Scientist: The target is a PqqD family protein from an unclassified Sphingomonas: MSDKVYRASEGVIFSEVEGETILLDTDSDKAFGLDAVAAHIWGLLQGDGKTRAQLIDAITQFYAVDRQLAGNDLDTLLDHLVDKKLVVCQLS

The starting minibinder is: MSEDYFEFEFSLSENAKTPEEIKEKLLKALKKALPNISKRIQKRMEKIIDKMAKILFEKRRRRR

Modelled complex:
Amino acid sequence: MSDKVYRASEGVIFSEVEGETILLDTDSDKAFGLDAVAAHIWGLLQGDGKTRAQLIDAITQFYAVDRQLAGNDLDTLLDHLVDKKLVVCQLS
Amino acid sequence: MSEDYFEFEFSLSENAKTPEEIKEKLLKALKKALPNISKRIQKRMEKIIDKMAKILFEKRRRRR
Repeated sequence: MSDKVYRASEGVIFSEVEGETILLDTDSDKAFGLDAVAAHIWGLLQGDGKTRAQLIDAITQFYAVDRQLAGNDLDTLLDHLVDKKLVVCQLS
Repeated sequence: MSEDYFEFEFSLSENAKTPEEIKEKLLKALKKALPNISKRIQKRMEKIIDKMAKILFEKRRRRR
């Protein structure tokens, strides 16, 4: 079994200005705001999505943070987004 | 990443027929959820909501 892949849910639209992003879930009529870091990760989840390891690689390359800190913060964010059904997690 | 997102709820009735009406509902919901945001942040969010209202309007037209 390979790792889980995270990607953005189909029913979510979004728009970005100066690194801030609002997501609109058209199925639930809820909106969510993302700061610059979360918006960057949201961008990585478009299309085919990414594994946790791929996301950590991208974060550590872009933000110059250590992998453990990036992983902890990423897990918190992904748990929230999956819980709100803004992101789906699939086995690949 | 501790303050990486915030959430607010809104309701878009089928009576919101134009992008301007959708925008007004989204802005009202944002101000209700986050009444103390700075004017700088509010201005950025208004631009985002303007784009989202247009996107949502077009999605609703295509579903009909």

All structures and effects here are predicted, and none is measured.

What does the first round's E9L/L12F/K51A do?

Colleague: Binder E9 rests on target K30 and binder K51 on target S15, while L12 has no lasting partner. Predicted affinity decreases. The resulting pose is too uncertain to show why, and the starting design stays.

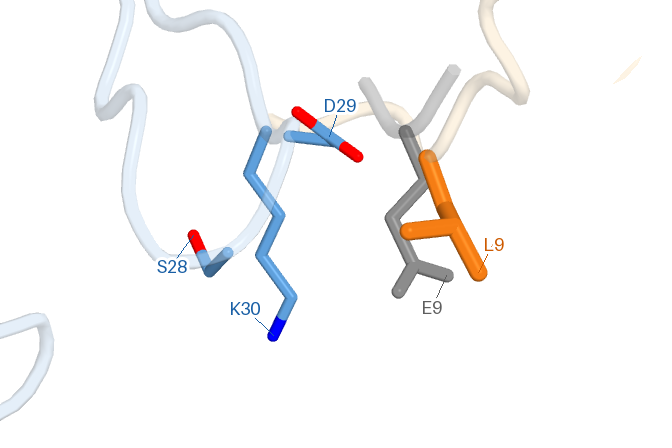
E9L near target S28, D29 and K30, with the old side chain gray, the new one orange and target residues blue. Here and below, any dashes link polar atoms that lie close in one sampled model; some don't hold up in repeat predictions, and the text doesn't count them.

Scientist: What about Y5F/F10V?

Colleague: Y5, on the binder's strand, contacts target F32, L34 and H80. Loop residue F10 touches target L24, D29, K30 and A31. Predicted affinity is essentially unchanged. F5 adds target L81 and L86, while V10 keeps only a backbone hydrogen bond to target D29, so gains and losses may cancel.

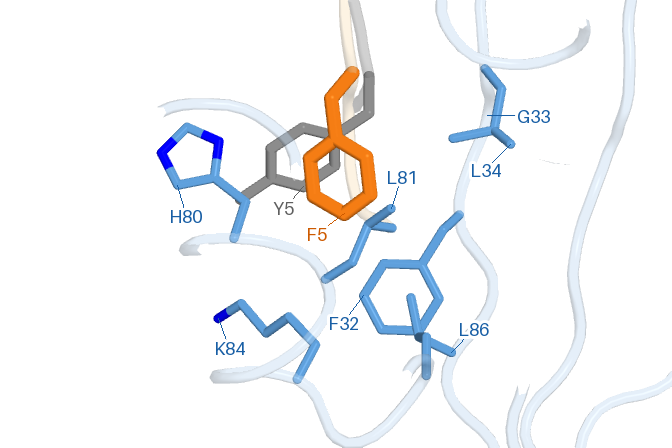
Y5F among target F32, L34, H80, L81 and L86.

Scientist: And Y5W/E9H?

Colleague: These replace the same tyrosine and the glutamate beside target K30. Binding is expected to be similar, though there is no reliable pose to interpret.

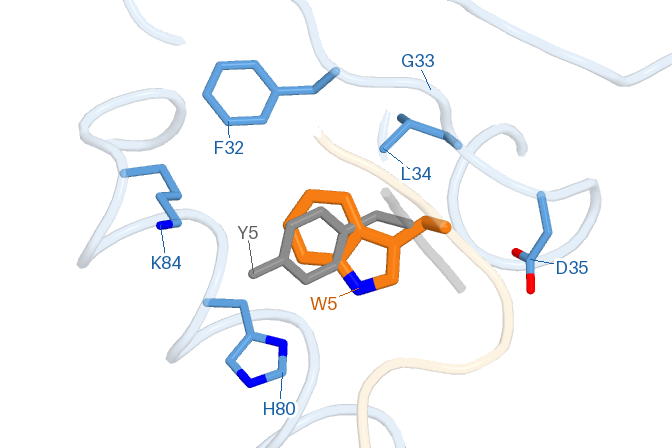
Y5W near target F32, L34 and H80.

Scientist: How does Y5F/M52L fare?

Colleague: Besides the tyrosine, this changes M52 on the binder's second helix, which meets target S15, I22, L23 and L24. Predicted affinity increases, making this the best design so far. F5 reaches target L81, K84 and L86, and L52 trades target L23 for I13 and F14. Better hydrophobic fit is plausible, but neither edit is tested alone.

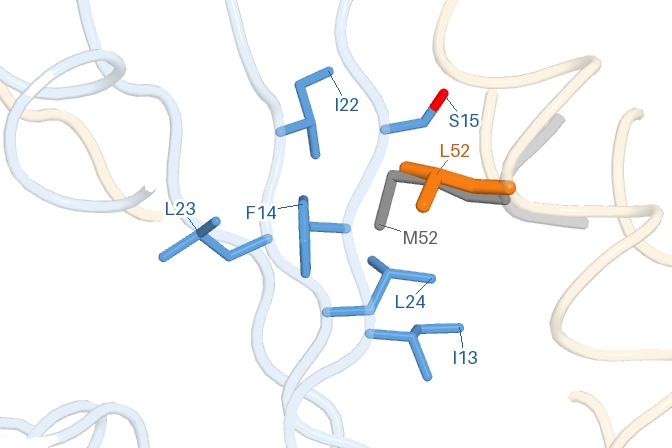
M52L beside target I13, F14, S15, I22 and L24.

Scientist: Building on that, what about M1S/I48A?

Colleague: Binder M1 touches target V37 and D73, and helix residue I48 covers target S15, V17, E20 and I22. Predicted affinity holds level. S1 disengages and A48 covers less, perhaps offset by a new salt bridge from binder K47 to target E18. Neither edit is kept.

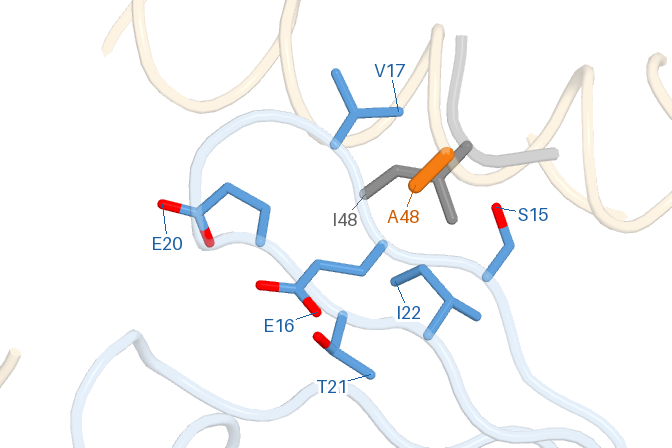
I48A near target S15, V17, E20 and I22.

Scientist: What happens with F10V/L12I/L26I?

Colleague: Binder F10 lies against target L24 and D29 through A31, L26 in the first helix also touches target L24, and L12 has no stable contact. The result is expected to be a stronger binder, and all three edits carry forward. V10 retains its backbone bond, I12 grazes target L24 and I26 loses contact. Binder I48 gains a backbone hydrogen bond to target S15, but the contacts don't clearly explain the improvement.

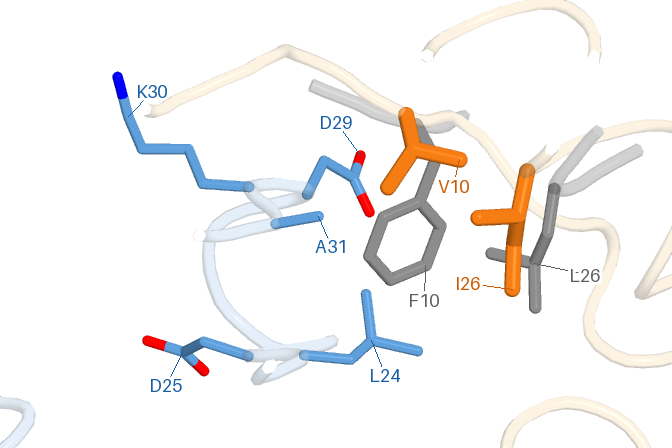
F10V/L26I near target L24, D29, K30 and A31.

Scientist: And E3D/M45F?

Colleague: Binder loop residue E3 has no consistent partner, and helix residue M45 leans on target I22. Predicted affinity hardly moves, so neither is adopted. D3 brushes target D35, and F45 still meets target I22, its ring apparently adding little.

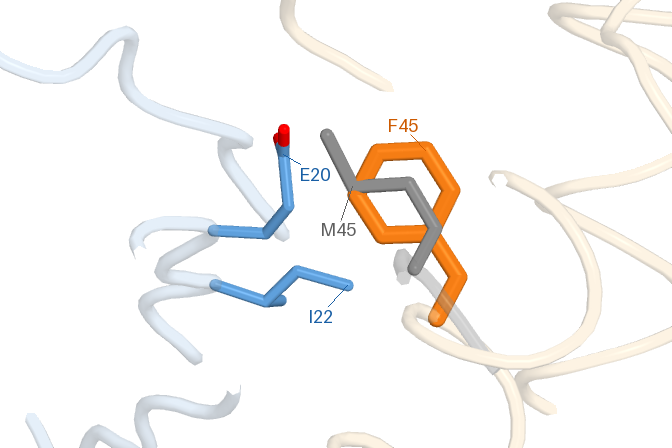
M45F beside target E20 and I22.

Scientist: What does F5M/R44K do?

Colleague: Binder F5 now contacts target F32 and L34, while R44 on the second helix forms salt bridges with target E18 and E20. Predicted affinity increases greatly, giving the best design so far. M5 adds target H80 and K84, and K44 keeps the E20 bridge. Binder D4 also settles against target L77 and hydrogen-bonds to H80. Flexible methionine may fit this patch better than a rigid ring, although this round cannot separate the edits.

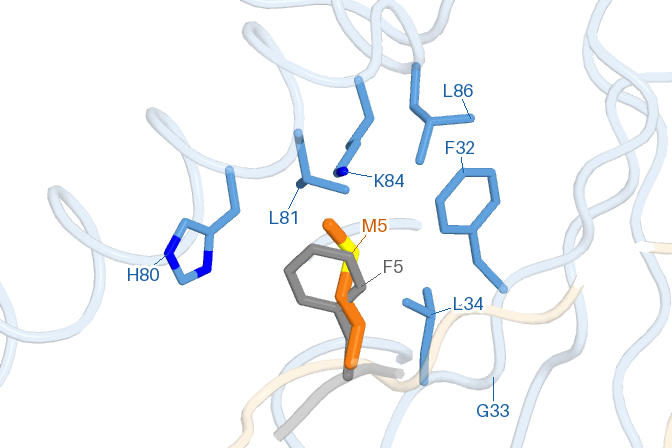
F5M among target F32, L34, H80 and K84.

Scientist: Then M5F/I37R?

Colleague: Binder M5 sits against target F32, L34, H80 and K84, while loop residue I37 makes no lasting contact. This is expected to be a weaker binder. R37 remains unengaged, F5 loses target K84, and binder D4 loses target L77 and H80 while approaching the like-charged D35. The ring may be displacing its neighbour.

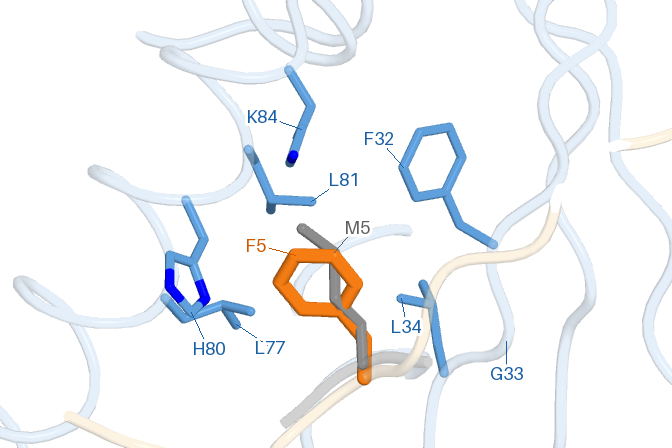
M5F near target F32, L34, L77, H80 and K84.

Scientist: How about E3D/M5F/M45F?

Colleague: Binder E3 now skims target D35, M5 occupies that same patch, and M45 touches target I22. Predicted affinity decreases sharply. The new side chains keep those partners, but binder K51 and L52 lose interactions with target S15. The size of the drop is hard to explain from this.

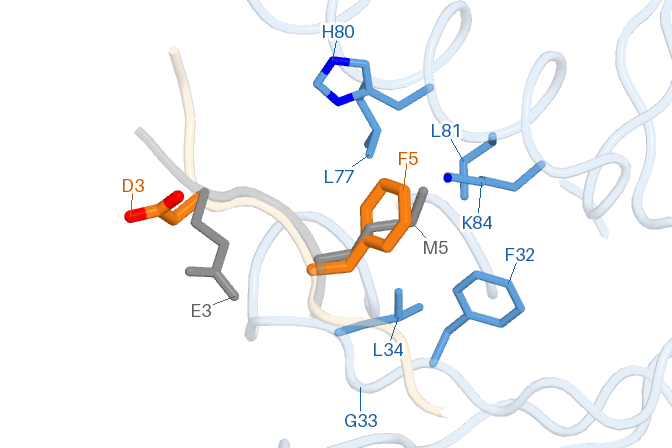
E3D/M5F with target F32, L34, H80 and K84.

Scientist: And E3D/M5F/E9G?

Colleague: Along with E3 and M5, this replaces binder E9, now salt-bridged to target K30. The design is expected to be a much weaker binder. D3 loses contact, G9 only grazes target D29, and F5 exchanges target H80 for L81 and L86. Binder D4's hydrogen bond to H80 disappears too, so lost polar contacts could contribute.

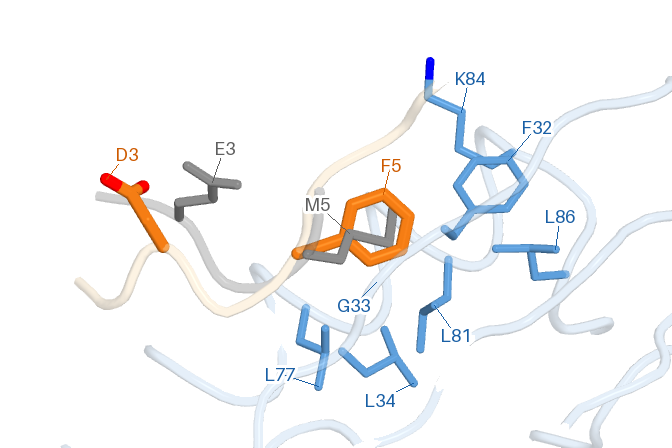
E3D/M5F with target F32, L34, L81, K84 and L86.

Scientist: What about just E3D/E9G?

Colleague: The starting contacts are again with target D35 and K30. Predicted affinity stays about the same. D3 still skims D35 and G9 gives up the salt bridge, which therefore seems dispensable. Only position 5 differs from the previous round, tying that large loss to M5F in this background.

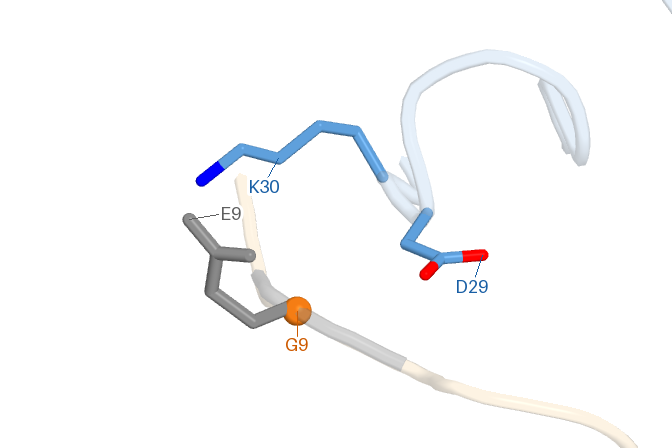
E9G beside target D29 and K30.

Scientist: And E9G/S13P/I37R?

Colleague: Binder E9 pairs with target K30, while loop residues S13 and I37 lack steady partners. Comparable binding is expected, and the best design so far stands. G9 lightly touches target D29, and P13 and R37 stay unengaged, which may be why they are tolerated.

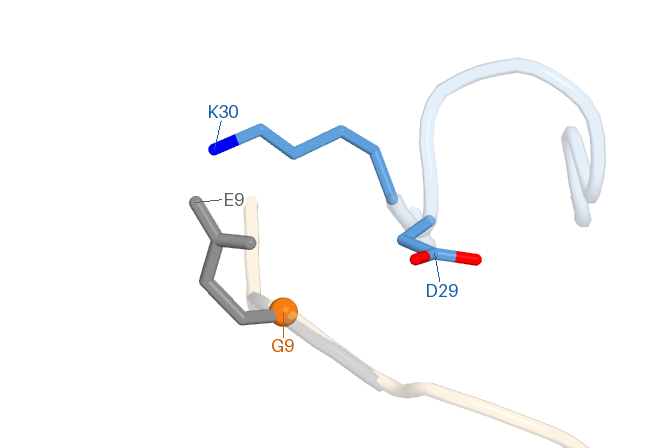
E9G with target D29 and K30.

Scientist: How does E3D/M5F do?

Colleague: Binder E3 starts beside target D35, and M5 against target F32, L34, H80 and K84. Predicted affinity decreases. D3 changes little and F5 adds target L81 and L86, but binder D4 loses its bond to target H80. Touching more residues need not mean fitting better. That bond can't be the whole explanation either, since it survives in E3D/M5F/M45F.

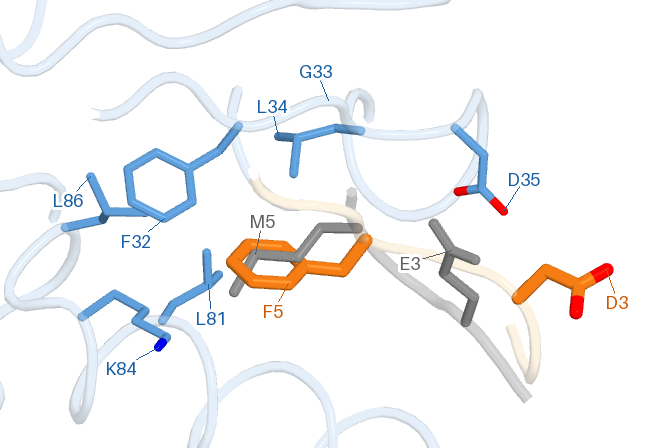
E3D/M5F near target F32, L34, D35, L81 and L86.

Scientist: What about F6Y/E7L?

Colleague: Binder F6 bonds backbone to backbone with target G33. E7 rests on target F32 and forms salt bridges with K30 and K84. Predicted affinity decreases steeply. The pose shifts: L7 takes over the G33 bond, Y6 moves onto target F32, L34 and K84, and binder M5 pairs with target D35's backbone. The strand seems to slip by one residue, possibly because E7's charge helps align it.

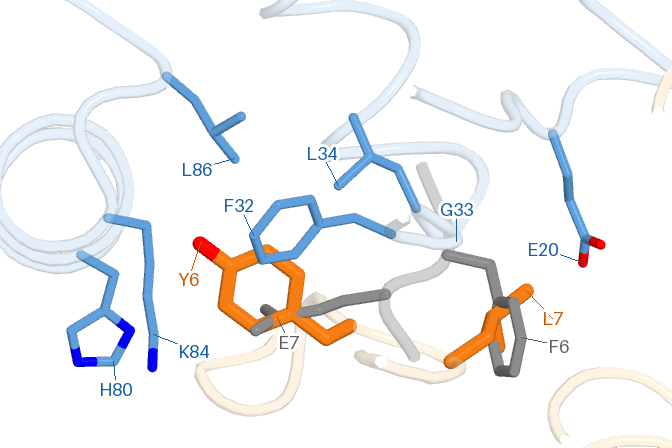
F6Y/E7L, with the old binder overlaid on the new pose, near target E20, F32, G33, L34 and K84.

Scientist: And F8Y/S11D?

Colleague: Binder F8 lies against target A31 and bonds to its backbone, while loop residue S11 just reaches target D29. A far weaker binder is expected. No dependable pose emerges, so a buried hydroxyl or repulsion from D29 is only a guess.

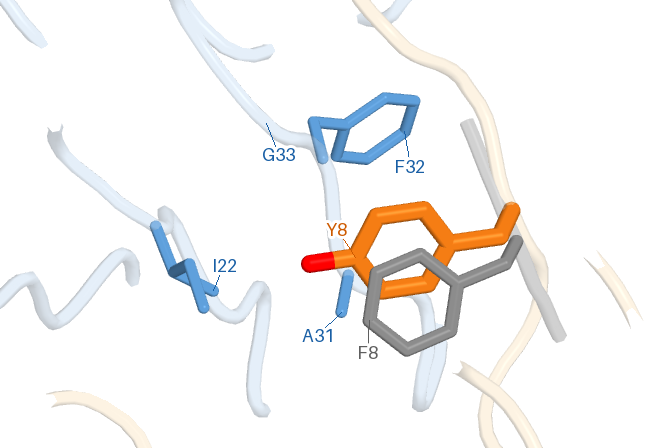
F8Y near target I22, A31, F32 and G33.

Scientist: Which design is best overall?

Colleague: The one from the F5M/R44K round, carrying Y5M/F10V/L12I/L26I/R44K/M52L relative to the start. Its interface is confidently modelled, and it is expected to be a much stronger binder than the starting design: MSEDMFEFEVSISENAKTPEEIKEKILKALKKALPNISKRIQKKMEKIIDKLAKILFEKRRRRR

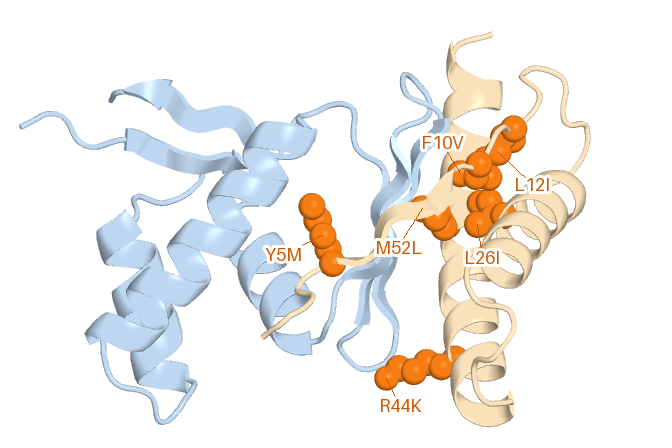
The final complex, with the target pale blue, the binder pale orange and side chains that differ from the start as orange spheres.

Scientist: So what does this target want from a binder?

Colleague: The predictions favor a strand and adjoining loop whose positions 6, 8 and 10 pair with the backbone of target G33, A31 and D29. Binder position 5 does best with flexible, hydrophobic methionine against target F32, L34, H80 and K84. Around it, binder D4 bonds to target H80, and acidic E7 bridges target K30 and K84.

They also favor a helix presenting hydrophobic side chains at 45, 48, 49, 52, 55 and 56 to target I13, F14, V17, I22 and L24, with a positive charge at binder 44 beside target E20. Binder positions 3, 9, 13 and 37 look tolerant of the substitutions tried. Avoid trading M5 for phenylalanine, and be wary of disturbing binder F6, E7 and F8, since both rounds that alter them give large predicted losses, though neither isolates a single culprit.